# Mutations at the interface of an antibody Fv with an ImmA/IrrE family metallo-endopeptidase

The starting design was an antibody Fv that sat with both its heavy chain (HC) and its light chain (LC) against an ImmA/IrrE family metallo-endopeptidase from Cyanophyceae. All structures and binding effects described here came from computation rather than experiment. Residues are numbered sequentially along each chain.

Target sequence: MEWQAQYFASCLLMPKHILEEKRYKYDLTNWKDLYKMKDEFGVTISNLVHRLKSLNWIVHDPNSKQIYLGEAVPSRKKE

Starting design: VH: QVQLKQSGPGLVAPSQSLSITCTVSGFSLSRAAVSWVRQPPGKGLEWLGVIYGGGSPDYNSALKSRLTISKDNSKSQVFLKMNSLQSEDTARYYCASEYYLPEKEIYWGQGTSVTVSA VL: DVLMTQSPLSLPVSLGDQASISCRSSQSDDEDDDLNYVEWYLQKPGQSPKLLIYKNSIQASGVPNRFSGSGSGTDFTLKISRVEAEDLGVYYCFQSGEDTDTFGGGTKLEIK

A model of the two together, with the target as the first chain:
């Protein structure tokens, strides 16, 4: 129940299609860019990171600041 | 094995530019961030900036106007450029990278000693 | 930017003593600091810094159990339960944050 509610709220606050529209603006491996991105959605940095991990757009071990791009990450091309 | 090897000049005239190359092996620059750190003689460590796996840099705000960090993934090279050097820029300059798997490790270049003198 | 204030600047000890080094962050208000990490490094003369502790309290690979990190919020501590000769050198705290990364000023651990 708690997991399902958190997942559902995450999808409402950060819809995939909106994230895709904003993808080209940001380097998802750069924490400074992630902080800018989370401000646009009005969420916490933890909320954004968890959402991007759940979409397989990034891979991130919480014990490290390293971020890798995940298999499902959209292209960064605007055009 | 992970290695970071630095090259660049050791003596720089005032107001000139510094360029240091960090050549990495044992990992892909597209996957890992590389940071730059300096240490003036007898003093502490100062973080200069980072270039992330995705290619964007971040800089120490006090030095941002004089710093450029860039890379060439195909050559496994990261570049530090600093303009308008003054005597207080005399330091040992390091590149460093985190390698996480299987456990967190920080790998450092050997350092480049830079002296700014007339 | 984050300012890391480290104390003491010099810490003379006898071998076998417990040592305690403090670091205080000027960290800005942050809704979620799970991604703001304090790390501890030891630098011996002529060497590159060596990671001891990351994410406030996790020991790095190969680091003896006598090293422990603790703290949260703005106050962080590194403890060495029994100082050995190989522990001497300069210790730095380091905070990784949302904008920039910052080292503390250093603490020299030395035999009195």

CDR-H2 lay along target Asp27 to Lys32, hydrogen bonding through HC Gly54, Gly55 and Ser56. CDR-H1, CDR-H3 and CDR-L2 gathered around the target loop from Asp61 to Tyr68, while CDR-L1 and CDR-L3 reached the helical target residues Trp31, Tyr35, Ile45 and Ser46. Each candidate was made from, and compared with, the best design at that point, termed the parent.

## CDR-H2 and CDR-L3

The HC D58K variant, set against the parent, was predicted to be a far weaker binder. HC Asp58 had packed against target Lys32, and the mutant could not be placed reliably on the target. A long, positively charged side chain beside that lysine may have been repelled.

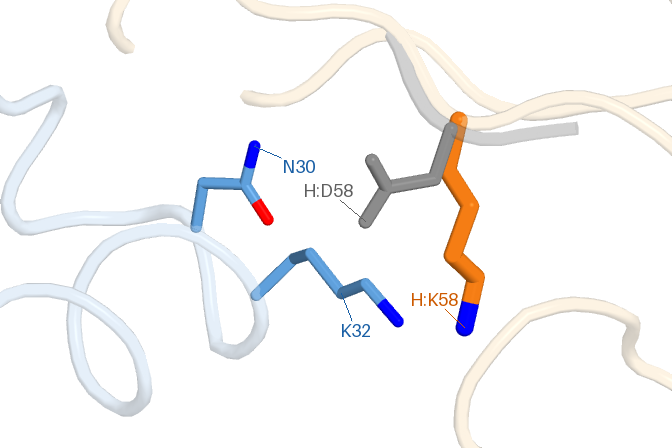
HC D58K is shown near target Asn30 and Lys32, with the old side chain in gray, the new one in orange and target residues in blue. Only one of the repeated predictions is pictured each time, with dashes for its possible hydrogen bonds; a bond that most other predictions lack is treated as absent in the text.

With HC G54D and S56G introduced, the predicted affinity fell sharply. The HC Gly54 backbone had hydrogen bonded to target Thr29, and HC Ser56 to target Asp27 and Asn30. No dependable binding mode emerged. Loss of the serine hydroxyl, strain in the turn or a new acid near target Asp27 could each have contributed.

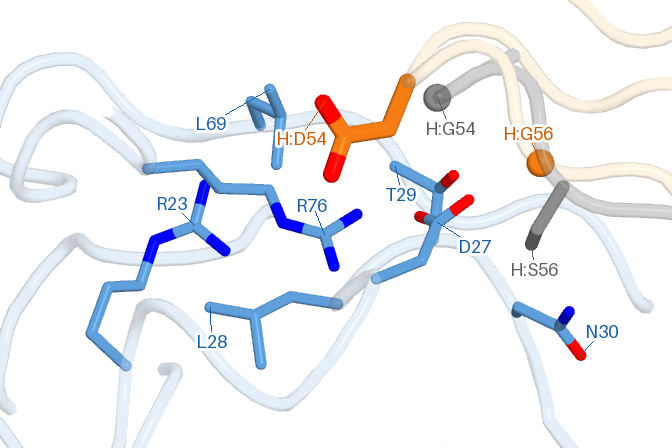
HC G54D and S56G are shown with nearby target residues, including Asp27, Thr29 and Asn30.

Adding HC Y52W and LC E98R was expected to make binding tighter. HC Trp52 kept the tyrosine's packing against target Thr29 and Asn30, extended it to Trp31 and hydrogen bonded to Asn30. LC Arg98, like the glutamate, rested on target Tyr35, although it brought a positive charge near target Lys38. Elsewhere, HC Asp58 gained a hydrogen bond to target Asn30, and HC Tyr100 lost one to target Asp61. The larger ring plausibly covered this surface better, but neither mutation was tested alone. Both were carried forward.

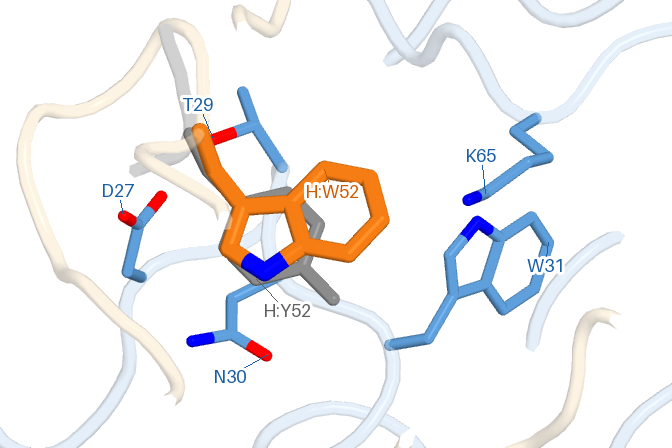
HC Y52W is shown with nearby target residues, including Thr29, Asn30 and Trp31.

## The light chain around target Tyr35

The candidate carrying LC L35M and R98Y was modelled as roughly equivalent to the parent. LC Met35 retained the leucine's contact with target Trp31 and added Tyr35, while LC Tyr98 stayed on target Tyr35 and removed the like charge near Lys38. These seemingly helpful changes brought no net gain, and neither was kept.

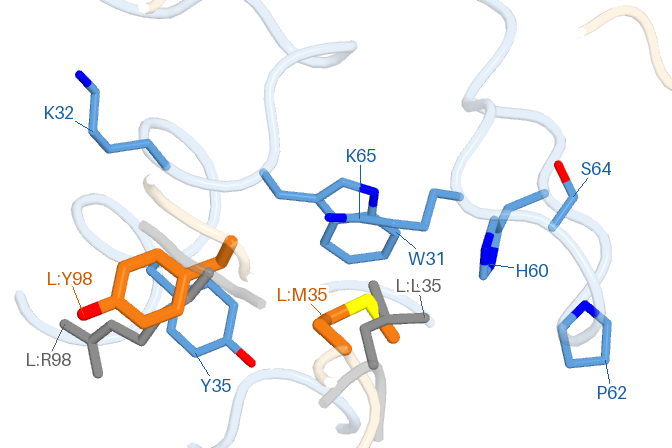
LC L35M and R98Y are shown with nearby target residues, including Trp31, Lys32 and Tyr35.

With LC D33N introduced, the computed affinity held about steady. LC Asp33 in CDR-L1 had hydrogen bonded to target Tyr35, whereas the asparagine made no lasting contact. That bond apparently contributed little, and the parent was retained.

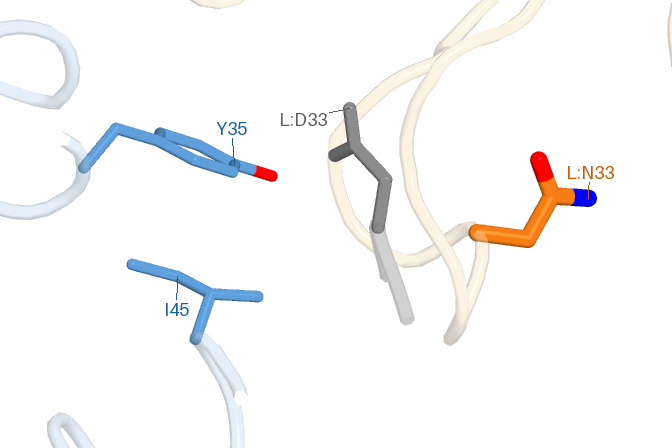
LC D33N is shown with target Tyr35 and Ile45.

## CDR-H2 and CDR-H1

Adding HC S56N was predicted to make binding much weaker. HC Ser56 had fitted against target Asp27, bonding to it through the backbone and to both Asp27 and Asn30 through the side chain. The mutant gave no trustworthy complex. Since asparagine is also polar, the result suggested that the size and geometry of serine mattered.

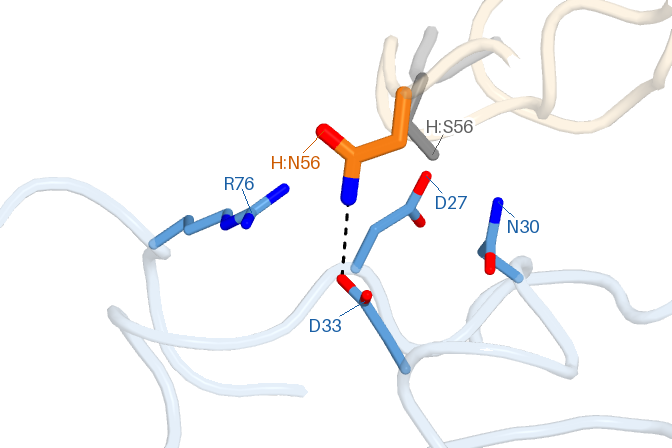
HC S56N is shown with target Asp27, Asn30, Asp33 and Arg76.

The variant with HC R31F and S56Q, compared with the parent, was a far weaker binder in the prediction. HC Arg31 in CDR-H1 had lain against target Tyr68, and HC Ser56 had bridged target Asp27 and Asn30. The new contacts could not be defined with confidence. Replacing the serine may have been enough to explain the loss, leaving the phenylalanine's effect unknown.

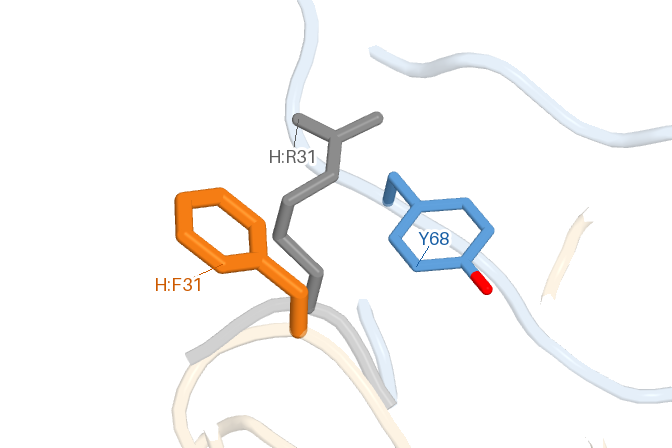
HC R31F is shown with target Tyr68.

## CDR-L1 and the light-chain framework

With LC D34Y introduced, the predicted affinity rose. LC Asp34 had made no consistent contact, whereas the tyrosine packed against target Trp31, Ile45, Ser46, Val49 and His60 and made a backbone hydrogen bond to target Tyr35. HC Glu98 also gained a backbone hydrogen bond to target Gln66. An aromatic ring probably suited this largely nonpolar patch better than a carboxylate, which is costly to bury. This candidate became the parent.

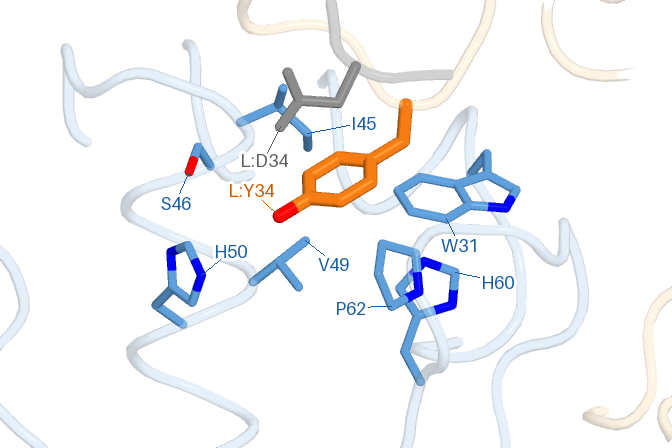
LC D34Y is shown with nearby target residues, including Trp31, Ile45, Ser46, Val49 and His60.

Adding LC Y54F was expected to leave binding essentially unchanged. The framework tyrosine had only grazed target Asn63, and the phenylalanine packed against it. LC Asp101 gained a salt bridge to target Lys32, while LC Ser96 lost its packing against target Lys65. The hydroxyl appeared dispensable, but its removal offered no advantage and was not adopted.

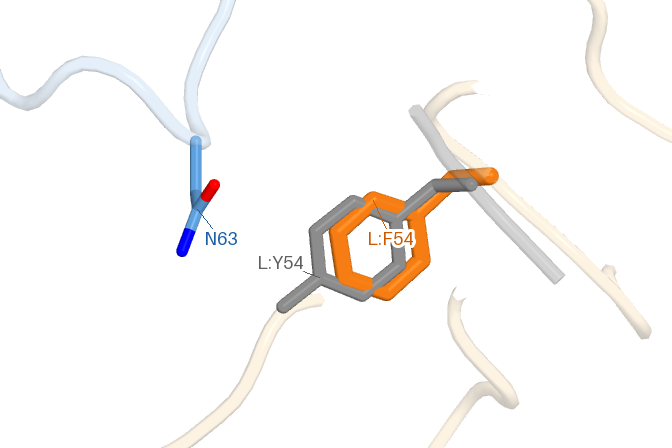
LC Y54F is shown with target Asn63.

## The heavy-chain loops at target Asp27 and Tyr68

The candidate with HC S56N and Y100D, set against the parent, was computed to bind far more weakly. HC Asn56 kept the backbone bond and packing to target Asp27 but lacked the serine's side-chain bonds to Asp27 and Asn30. In CDR-H3, HC Tyr100 had packed against target Asp61 and Ser64. The aspartate hydrogen bonded to target Ser64 and Tyr68 but placed its charge close to Asp61. Repulsion may have added to the penalty, although S56N alone had already caused a large predicted loss.

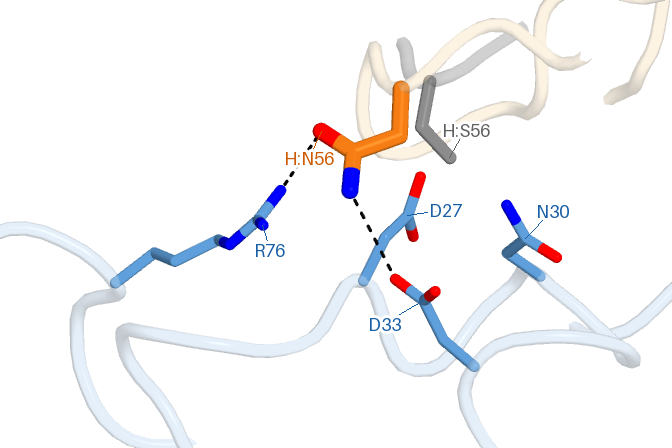
HC S56N is shown among target Asp27, Asn30, Asp33 and Arg76.

With HC A32N introduced, the modelled affinity stayed about level. HC Ala32 in CDR-H1 had made only marginal contact with target Gln66, and the asparagine hydrogen bonded to target Tyr68. The new bond may merely have repaid the cost of taking the amide out of water. Alanine was retained.

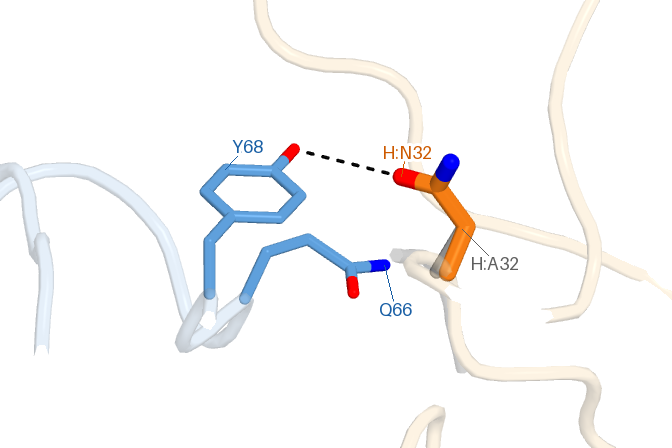
HC A32N is shown with target Gln66 and Tyr68.

## CDR-L1 at target Trp31

Adding LC Y34R and L35F was predicted to weaken binding. LC Arg34 still packed against target Trp31 and His60, and it hydrogen bonded to His60 and the Pro62 backbone, but it gave up the tyrosine's contacts with target Tyr35, Ile45, Ser46 and Val49. LC Phe35 added target Lys65 to the leucine's contacts with Trp31 and Tyr35. Among other shifts, HC Trp52 lost its hydrogen bond to target Asn30. Reduced nonpolar packing was a plausible cause, though the mutations were not separated. Neither was kept.

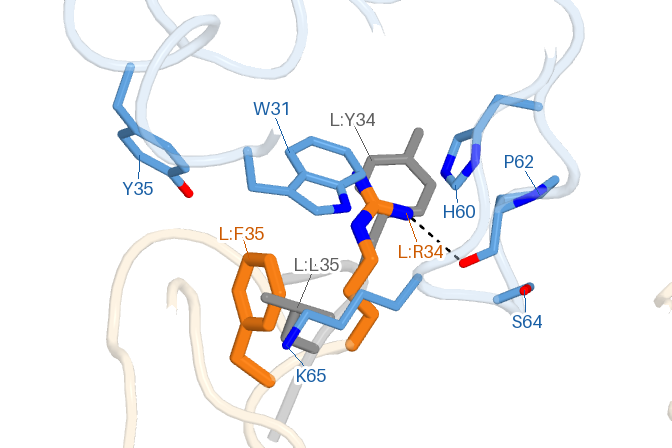
LC Y34R and L35F are shown near target Trp31, Tyr35, His60, Pro62 and Lys65, with the old binder superimposed on the new pose.

## CDR-H2 and CDR-L3 near target Asn30 and Lys65

The variant with HC G54S and LC S96P was predicted to be a much weaker binder than the parent. HC Ser54 only brushed target Asp27 and Thr29, without the glycine's backbone bond to Thr29. HC Gly55 lost its backbone bond to target Asp27, and HC Trp52 lost its packing against target Thr29 and its bond to Asn30. LC Pro96 still touched target Lys65 but lacked the serine's hydrogen bond, although the LC Gly97 backbone gained one to that lysine. The losses along CDR-H2 suggested that the turn needed glycine's flexibility, but the proline may also have contributed.

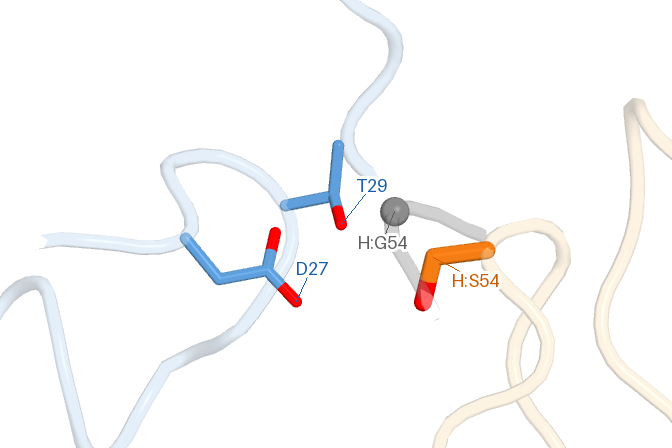
HC G54S is shown with target Asp27 and Thr29.

With HC D58H introduced, the computed affinity fell. The histidine remained against target Lys32 but did not reproduce the aspartate's hydrogen bond to target Asn30, and LC Ser96 lost its packing against target Lys65. The bulkier ring probably could not present a polar atom in the same place. The parent was retained.

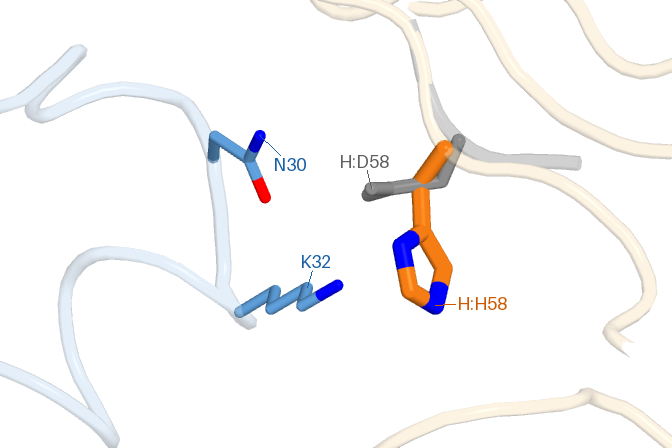
HC D58H is shown with target Asn30 and Lys32.

Adding HC D58N was expected to tighten binding. Asparagine, close to aspartate in shape, preserved both the bond to target Asn30 and the packing against target Lys32, so a negative charge appeared unnecessary. New backbone hydrogen bonds joined LC Leu35 to target Tyr35 and LC Gly97 to target Lys32, and LC Tyr54 settled against target Asn63. Meanwhile, HC Ala33 lost its backbone bond to target Gln66, and LC Tyr34 left target Val49 and His60. The contacts at HC position 58 did not themselves explain the gain. The mutation was kept.

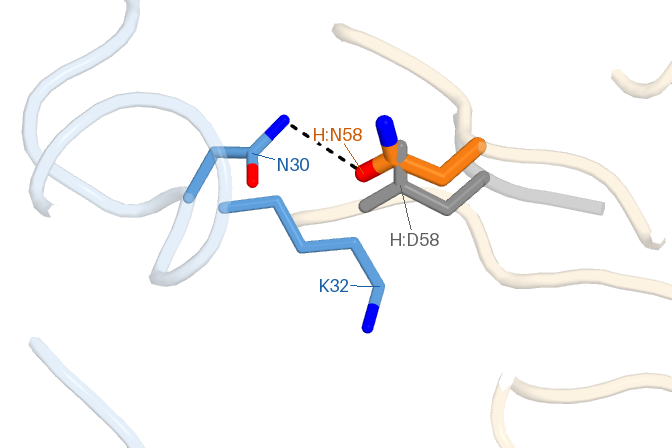
HC D58N is shown with target Asn30 and Lys32.

## The interface as a whole

The best design combined HC Y52W and D58N with LC D34Y and E98R. It was predicted to bind far better than the starting design, and its interface was modelled with confidence.

Final design: VH: QVQLKQSGPGLVAPSQSLSITCTVSGFSLSRAAVSWVRQPPGKGLEWLGVIWGGGSPNYNSALKSRLTISKDNSKSQVFLKMNSLQSEDTARYYCASEYYLPEKEIYWGQGTSVTVSA VL: DVLMTQSPLSLPVSLGDQASISCRSSQSDDEDDYLNYVEWYLQKPGQSPKLLIYKNSIQASGVPNRFSGSGSGTDFTLKISRVEAEDLGVYYCFQSGRDTDTFGGGTKLEIK

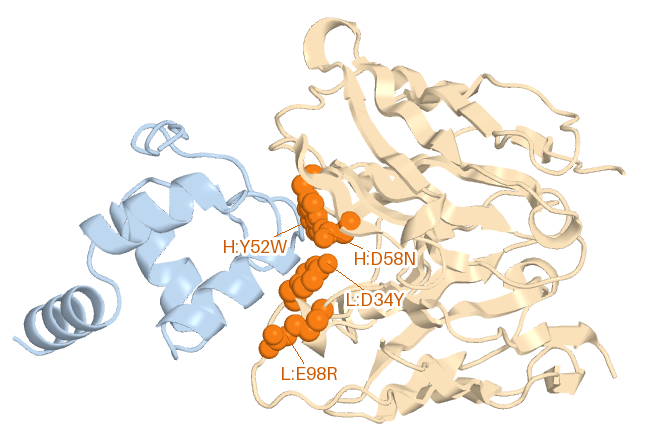
The whole final complex is shown with the target in pale blue, the binder in pale orange and the side chains that differ from the start as orange spheres.

The predictions favored a close fit of CDR-H2 to target Asp27 through Lys32. This meant serine at HC position 56, bridging target Asp27 and Asn30, and a short hydrogen-bonding side chain at HC position 58, preferably asparagine. Glycine at HC position 54 and tryptophan at HC position 52 also appeared favorable, on the evidence of paired mutations only.

At LC position 34, the predictions favored tyrosine against target Trp31. Its other partners varied, ending as target Lys32, Tyr35 and Lys65. LC Arg98 finished on target Tyr35 with a salt bridge to target Asp39, although its own contribution was never isolated. Changes that added or removed a peripheral contact at HC position 32 or LC positions 33 and 54 made little difference.

The predictions argued most directly against asparagine at HC position 56 and against lysine or histidine at HC position 58. More tentatively, they favored avoiding other replacements of HC Gly54 or Ser56, proline at LC position 96, and charged residues in place of the aromatic rings at LC position 34 and HC position 100.